# A nanobody against a LysR family regulator

The target is a LysR family transcriptional regulator from Gammaproteobacteria, possibly just one domain of it. The site spans several helices and a short loop.

Target sequence: MMNEPWQRLPALSLKQLQYFVTLAQLRHFTDTASRLAISQPALSSALRQIETVLGGKLVNRTAATVTLTELGAAILPHAQRILSVAQAAFSDMQQIVEAGGDGTVRIL

Starting nanobody: QVQLVESGGALVQPGGSLRLSCAASGFTLSPLVFRWYRQAPGKEREWVAGMDVETGRTSYEDSVKGRFTISRDDARNTVYLQMNSLKPEDTAVYYCNVLLFLDYWGQGTQVTVSS

Folding the sequences together gives this model.
């Protein structure tokens, strides 16, 4: 029972995927951390979690700029698709709440 | 629908101060990051400041550090940019940006620093 871990949902968050996508766009750890308003250790920790779940490195950190590994390049479009679907789904859920919730003006 | 509405842009003299507001509505999930960007005439839009929503950690572009402060009022779902010691090179349209899964953008508010 315990030796079938592939049946468990991976411990990934949409936040971690967003951090990876942002790093892939900016190609610099320091700039990415600044644009996300997080520390560099927090960015590195998020990347390590994705790499642990996927079983491989996503980025190479040996140059002045960050480059994607073969795995990183292959995963990037899937990470972007996940975030895009999440945004569309959230937008739809928001419209359901506004249209069917209470019939009153929503106040934030 | 998610909406971001900036306000507070004005004409100010060099050395003056201005506070921009960004009223956010339509969010039922907390965003990841609040940001301010700006775009001067003929230039690319550039990042100015950001705030991590979870921790409140802030970050600033080097040319505005010590002069600009990003802050928020959770009760009003409003993000602010306090701009002090304004310079002519701060003249730009300022945009509110919110990162949830993808970016959301406001319409922009014009800031002009001129004698």
């Amino acid at each position: 029972m315990m030796n079938e871990p592939w049946q468990r949902l991976p411990a990934l968050s949409l936040k971690q995927l967003q951090y990876f996508v942002t790093l892939a766009q900016l190609r610099h750890f320091t700039d990415t951390a600044s644009r996300l308003a997080i520390s560099q250790p927090a960015l590195s920790s998020a990347l390590r979690q994705i790499e642990t779940v996927l079983g491989g490195k996503l980025v190479n950190r040996t140059a002045a700029t960050v480059t994607l590994t073969e795995l990183g390049a292959a995963i990037l479009p899937h990470a972007q698709r996940i975030l895009s679907v999440a945004q569309a789904a959230f937008s739809d859920m928001q419209q359901i709440v506004e249209a069917g919730g209470d019939g009153t003006v929503r106040i934030l | 629908q998610v909406q971001l509405v900036e306000s507070g842009g004005a004409l100010v003299q060099p050395g003056g101060s201005l506070r921009l507001s960004c009223a956010a509505s339509g969010f039922t999930l907390s965003p990841l990051v609040f940001r301010w960007y700006r775009q001067a005439p003929g230039k690319e839009r550039e990042w100015v400041a950001g705030m991590d929503v979870e921790t409140g950690r802030t970050s600033y572009e080097d040319s505005v550090k010590g002069r600009f402060t990003i802050s928020r009022d959770d009760a009003r779902n409003t993000v602010y940019l306090q701009m002090n010691s304004l310079k002519p090179e701060d003249t730009a349209v300022y945009y509110c940006n919110v990162l949830l899964f993808l970016d959301y953008w406001g319409q922009g508010t014009q800031v002009t620093v001129s004698s």

On the target, the site includes Leu14 to Gln18, Ser34 to Ser39, and a helical face from Leu83 to Glu98. Numbering runs sequentially along each chain, without an antibody scheme. All structures and binding effects here come from computation rather than experiment. Each variant changes the nanobody and is compared with the parent sequence, the best design up to that point.

## The binding loops along the helices

What does L29F do in CDR1? Its predicted effect is positive. Leu29 packs on the target's Phe90, while Phe29 also reaches Met93, so the larger side chain probably covers this hydrophobic patch better. The change enters the parent sequence.

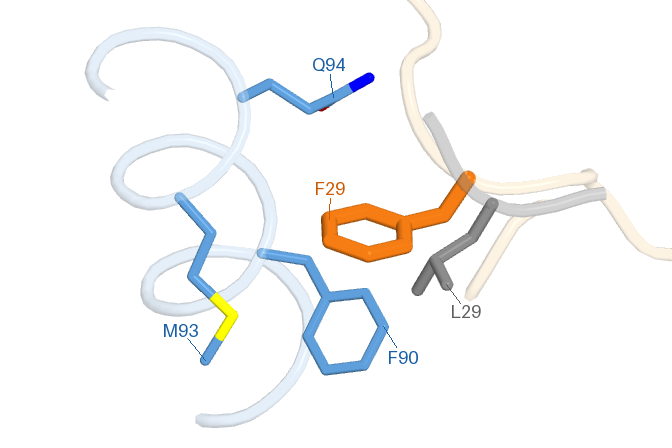
L29F beside target Phe90, Met93 and Gln94, with the old side chain gray, the new one orange and target residues blue. Here and below, any dashes link polar atoms that lie close in one sampled model; the text follows the consensus of the predictions, so the two can differ.

How do E54Y in CDR2 and Y104R in CDR3 fare together? The predicted effect is strongly negative, with no reliable binding arrangement. In the parent, Glu54 forms a salt bridge with the target's Lys15, and Tyr104 rests on its Gln87. Tyrosine cannot supply glutamate's charge, but either change could be responsible.

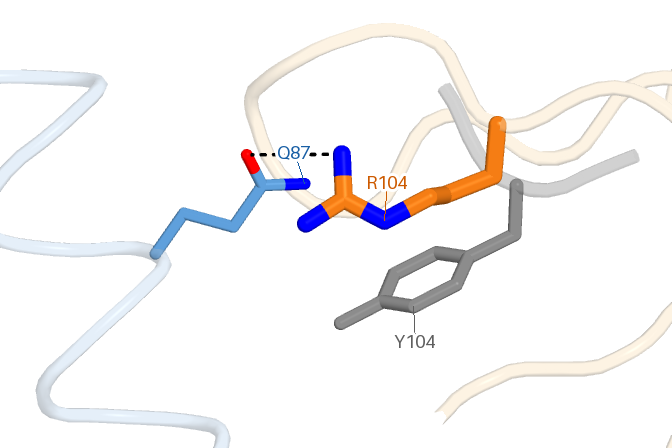
Y104R near target Gln87.

What about L32Q in CDR1 with L102H in CDR3? This pair has a large negative predicted effect and cannot be placed with confidence. Leu32 had packed on the target's Lys15 and Gln18, and Leu102 on Gln87, with a backbone hydrogen bond too. Both replacements are more polar, which may weaken that packing.

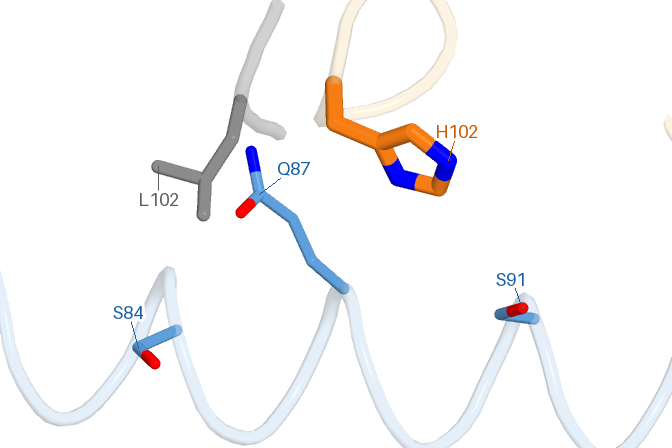
L102H near target Ser84, Gln87 and Ser91.

What happens with L102P alone? The predicted effect is strongly negative, and the binding position becomes uncertain. Proline lacks a backbone NH and constrains the loop, so it may disrupt the hydrogen bond that Leu102 makes to the target's Gln87.

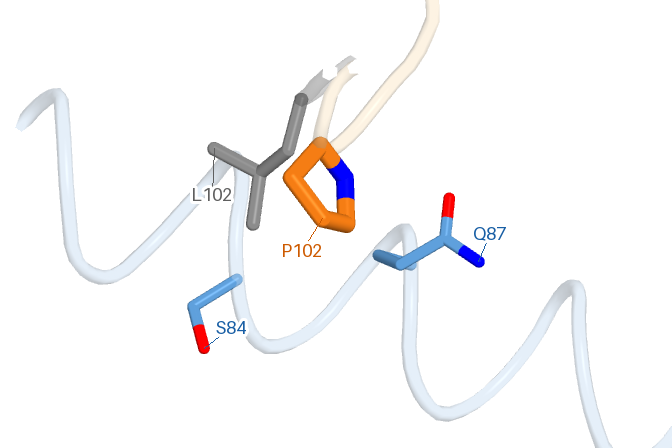
L102P near target Ser84 and Gln87.

## Both ends of CDR1

How does R35K fare? Its predicted effect is negative. The binder's Arg35 hydrogen-bonds to the backbone of the target's Arg35, whereas lysine only packs against that residue. Binder Tyr37 gains a hydrogen bond to it, apparently too little compensation. Arginine's reach and shape seem to matter beyond its charge.

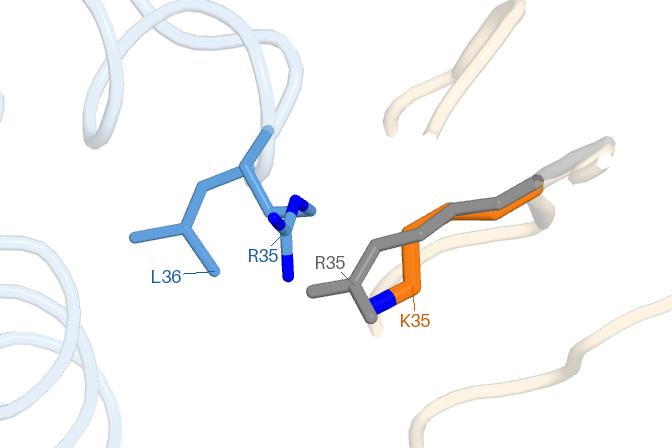
R35K beside target Arg35 and Leu36.

What follows from F27V with Y104T? A strongly negative effect is predicted, and no dependable complex emerges. Phe27 only grazes the target's Gln94, while Tyr104 lies against Gln87. Removing these rings might cost packing or internal loop support, though their roles cannot be separated here.

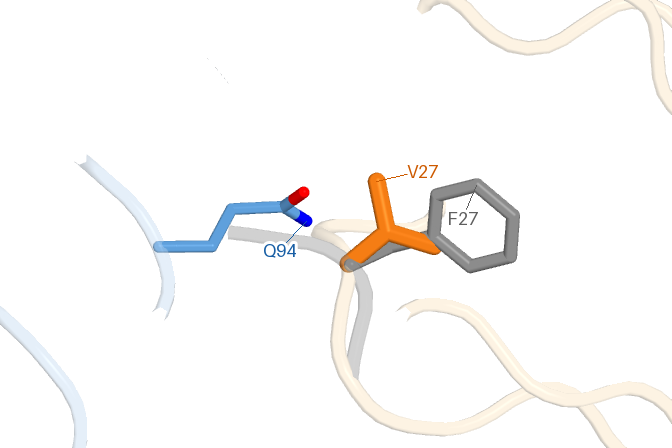
F27V near target Gln94, with the variant overlaid on the earlier design's pose.

And F27A with L102H? Here too the predicted effect is strongly negative, without a trustworthy placement. Alanine removes a ring that scarcely meets the target's Gln94, and histidine replaces the leucine on Gln87. Both variants containing L102H fare poorly, but neither tests it alone.

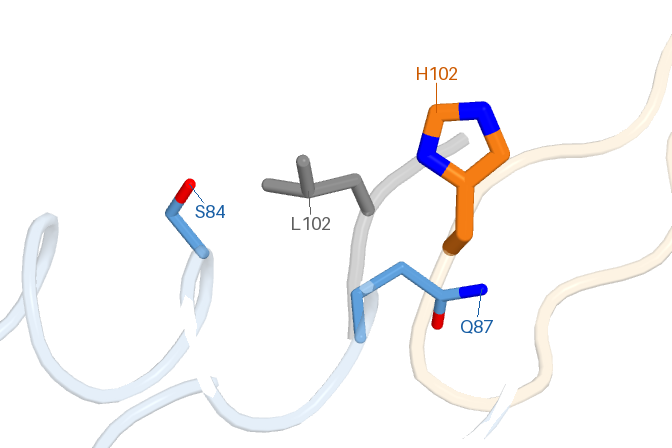
L102H near target Ser84 and Gln87.

## CDR1 and CDR2 on the helix and loop

What do T28V in CDR1 and D52N in CDR2 do? Together, their predicted effect is positive. Thr28 packs on the target's Gln94 and Val97; Val28 keeps the Gln94 contact and adds a hydrogen bond through its backbone. Asn52 stays against target Ala37 and gains a hydrogen bond to the Leu36 backbone, plausibly because its amide can donate where aspartate cannot. Elsewhere, binder Phe34 meets target Leu108, and binder Leu32 leaves Gln18. Neither change can take sole credit, and both join the parent sequence.

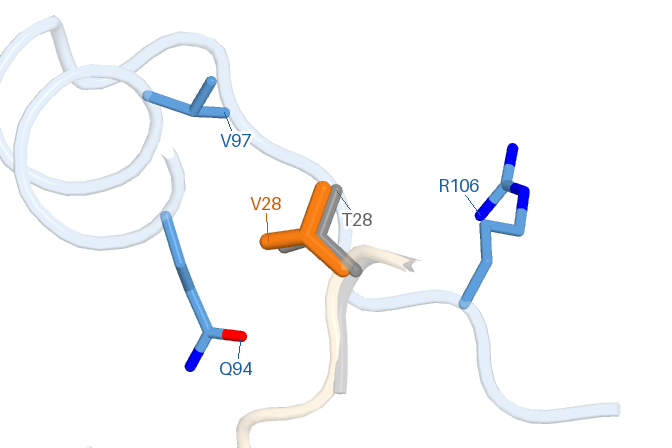
T28V near target Gln94, Val97 and Arg106.

How does T55W in CDR2 turn out? The effect is predicted to be negative. Thr55 hardly touches the target's Ala37, whereas tryptophan packs on Ile38 and Ala42. CDR3 also gains contacts, but binder Leu32 and Phe34 lose theirs with target Lys15 and Leu108. The bulky ring may shift the overall fit.

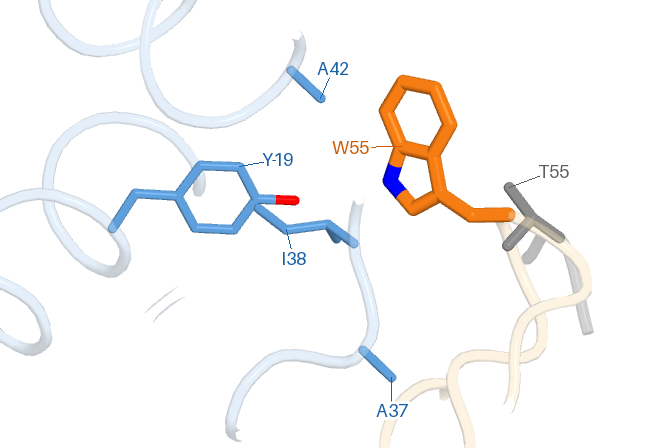
T55W among target Tyr19, Ala37, Ile38 and Ala42.

What does F29M do? The predicted effect is about neutral, so Phe29 stays. Methionine keeps the target's Phe90 but loses Met93. Binder Val28 and Leu32 pick up Phe90 and Gln18 respectively, perhaps compensating, while binder Phe34 leaves Leu108. Touching Met93 therefore seems optional.

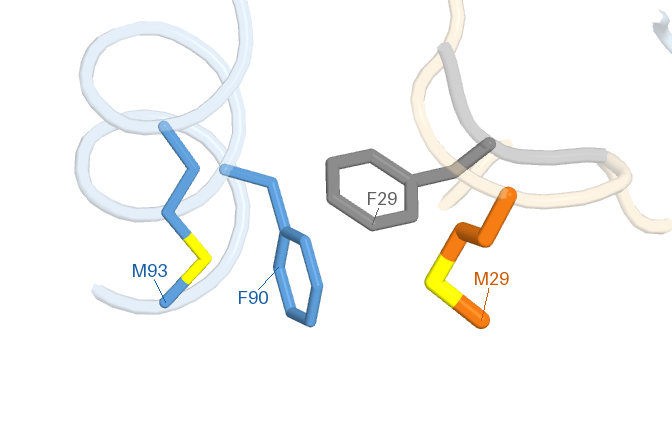
F29M beside target Phe90 and Met93.

What comes of G26S in CDR1? The prediction is a positive effect. Gly26 only brushes the target's Gln94, Glu98 and Val105, whereas Ser26 hydrogen-bonds to Gln94 through its backbone. Binder Phe34 loses its contact with Leu108. Replacing flexible glycine may steady the loop, and Ser26 is carried forward.

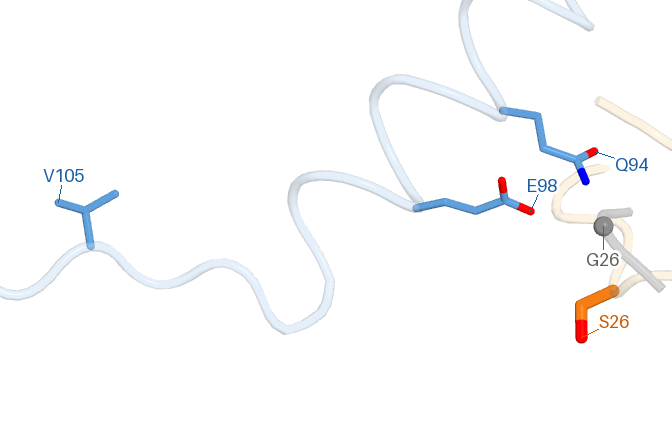
G26S near target Gln94, Glu98 and Val105.

## CDR3 around the target's Gln87

How does L100M fare? Its predicted effect is essentially neutral, and the parent is retained. Leucine skims the target's Gln87 and Phe90, and methionine skims Gln18 and Gln87. Binder Gln1 gains a hydrogen bond to target Ser91, without evident benefit. With so little contact, either hydrophobic side chain seems acceptable.

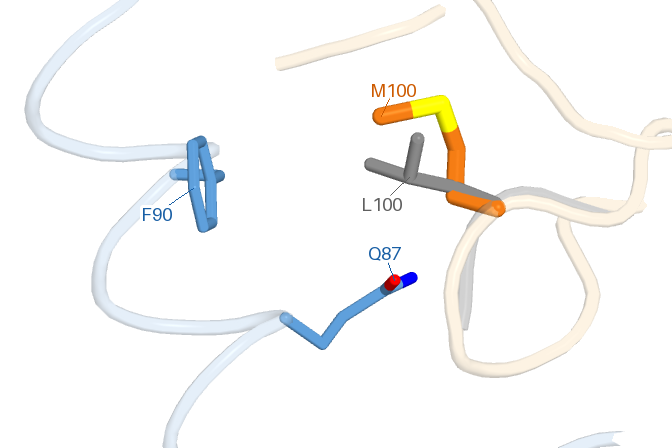
L100M near target Gln87 and Phe90.

What is the result of D103H? The predicted effect is large and negative. Both residues make only marginal contact with the target's Gln87, so local contacts do not explain it. Farther away, binder Asn52 loses its hydrogen bond to the target's Leu36 backbone, suggesting an indirect disturbance.

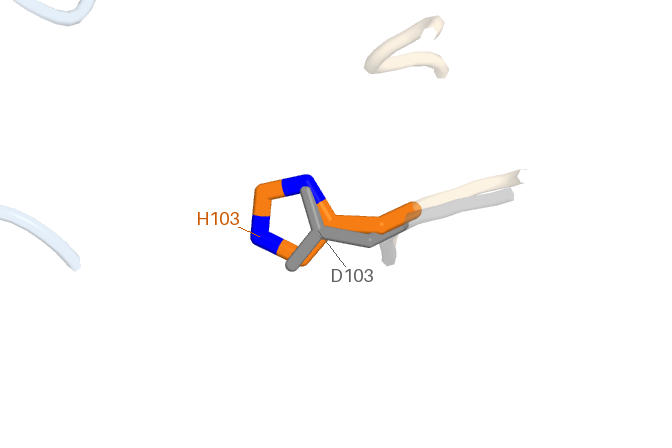
D103H, with no target residue close enough to be drawn.

What about S26A in CDR1 with L102V? A negative effect is predicted. Ala26 preserves the backbone hydrogen bond to the target's Gln94. Val102 still packs on target Gln87, but loses leucine's backbone bond to it and its contact with Ser84. These losses point toward the shorter valine, although it is not tested alone.

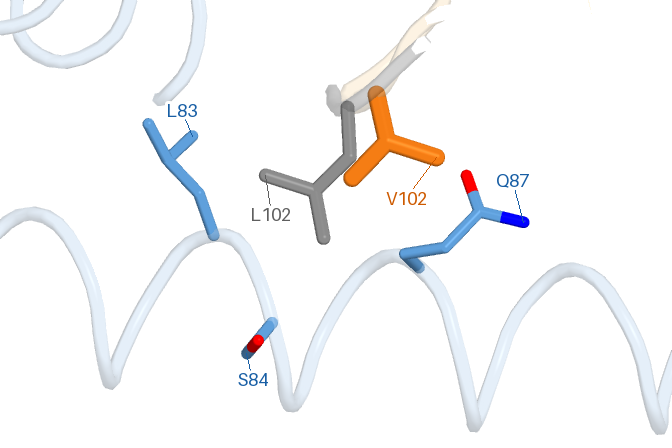
L102V near target Leu83, Ser84 and Gln87.

What does F101N do? Its predicted effect is strongly negative. Phe101 sits among the target's Leu14, Leu83, Ala86, Gln87 and Phe90, with backbone hydrogen bonds to Gln18 and Gln87. Asparagine retains only the Gln18 bond and packing on Gln87 and Phe90. Binder Asn52 also loses its bond to Leu36, while binder Gln1 gains one to Glu98. A small polar side chain probably leaves this hydrophobic pocket underfilled.

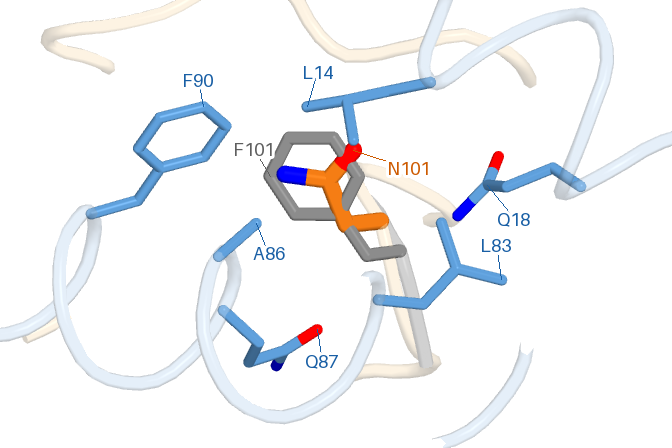
F101N among target Leu14, Gln18, Leu83, Ala86, Gln87 and Phe90.

## CDR1 against the target's Leu36

How does V33Y turn out? The predicted effect is strongly negative, leaving no credible binding position. Val33 packs against the target's Leu36, and the much larger tyrosine may not fit that space.

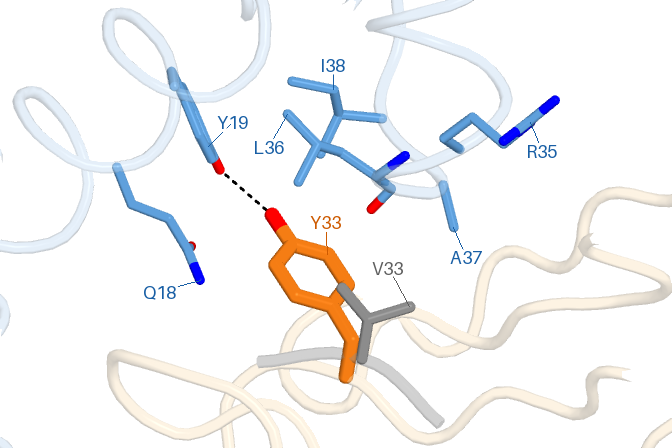
V33Y among target Gln18, Tyr19, Arg35, Leu36, Ala37 and Ile38.

## The complete interface

The best design carries G26S, T28V, L29F and D52N. It is predicted to be far better than the start, with a confidently modelled interface.

Final nanobody: QVQLVESGGALVQPGGSLRLSCAASSFVFSPLVFRWYRQAPGKEREWVAGMNVETGRTSYEDSVKGRFTISRDDARNTVYLQMNSLKPEDTAVYYCNVLLFLDYWGQGTQVTVSS

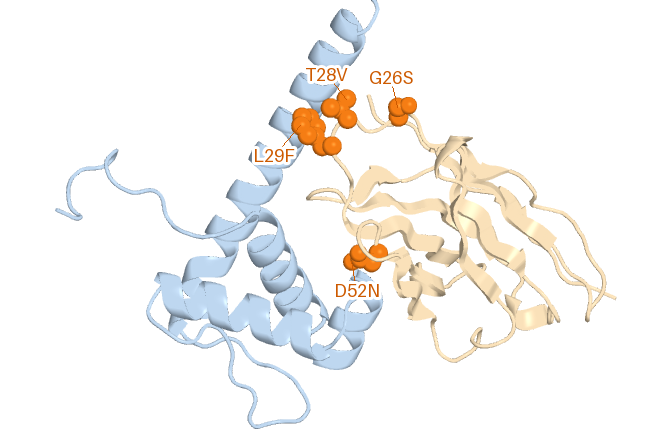
The final complex, with the target pale blue, the binder pale orange and side chains that differ from the start as orange spheres.

Along the target's helices, the predictions favor hydrophobic packing supported by backbone hydrogen bonds. Binder Phe101 fills the pocket by target Leu14, Leu83, Ala86 and Phe90, and Leu102 holds against Ser84 and Gln87. Binder position 29 suits phenylalanine or methionine against Phe90, while the backbones of Ser26 and Val28 engage Gln94.

Around the target's loop, they favor a compact Val33 against Leu36, with binder Arg35 and Asn52 bonding to the target backbone. Binder Glu54 complements target Lys15, though its contribution is never isolated.

The predictions argue against a small polar residue at binder position 101, proline at 102, histidine at 103, lysine at 35, and bulky rings at 33 or 55. Phe27, Leu32, Leu102 and Tyr104 are also safest kept, although the evidence for all but Leu102 comes only from paired changes.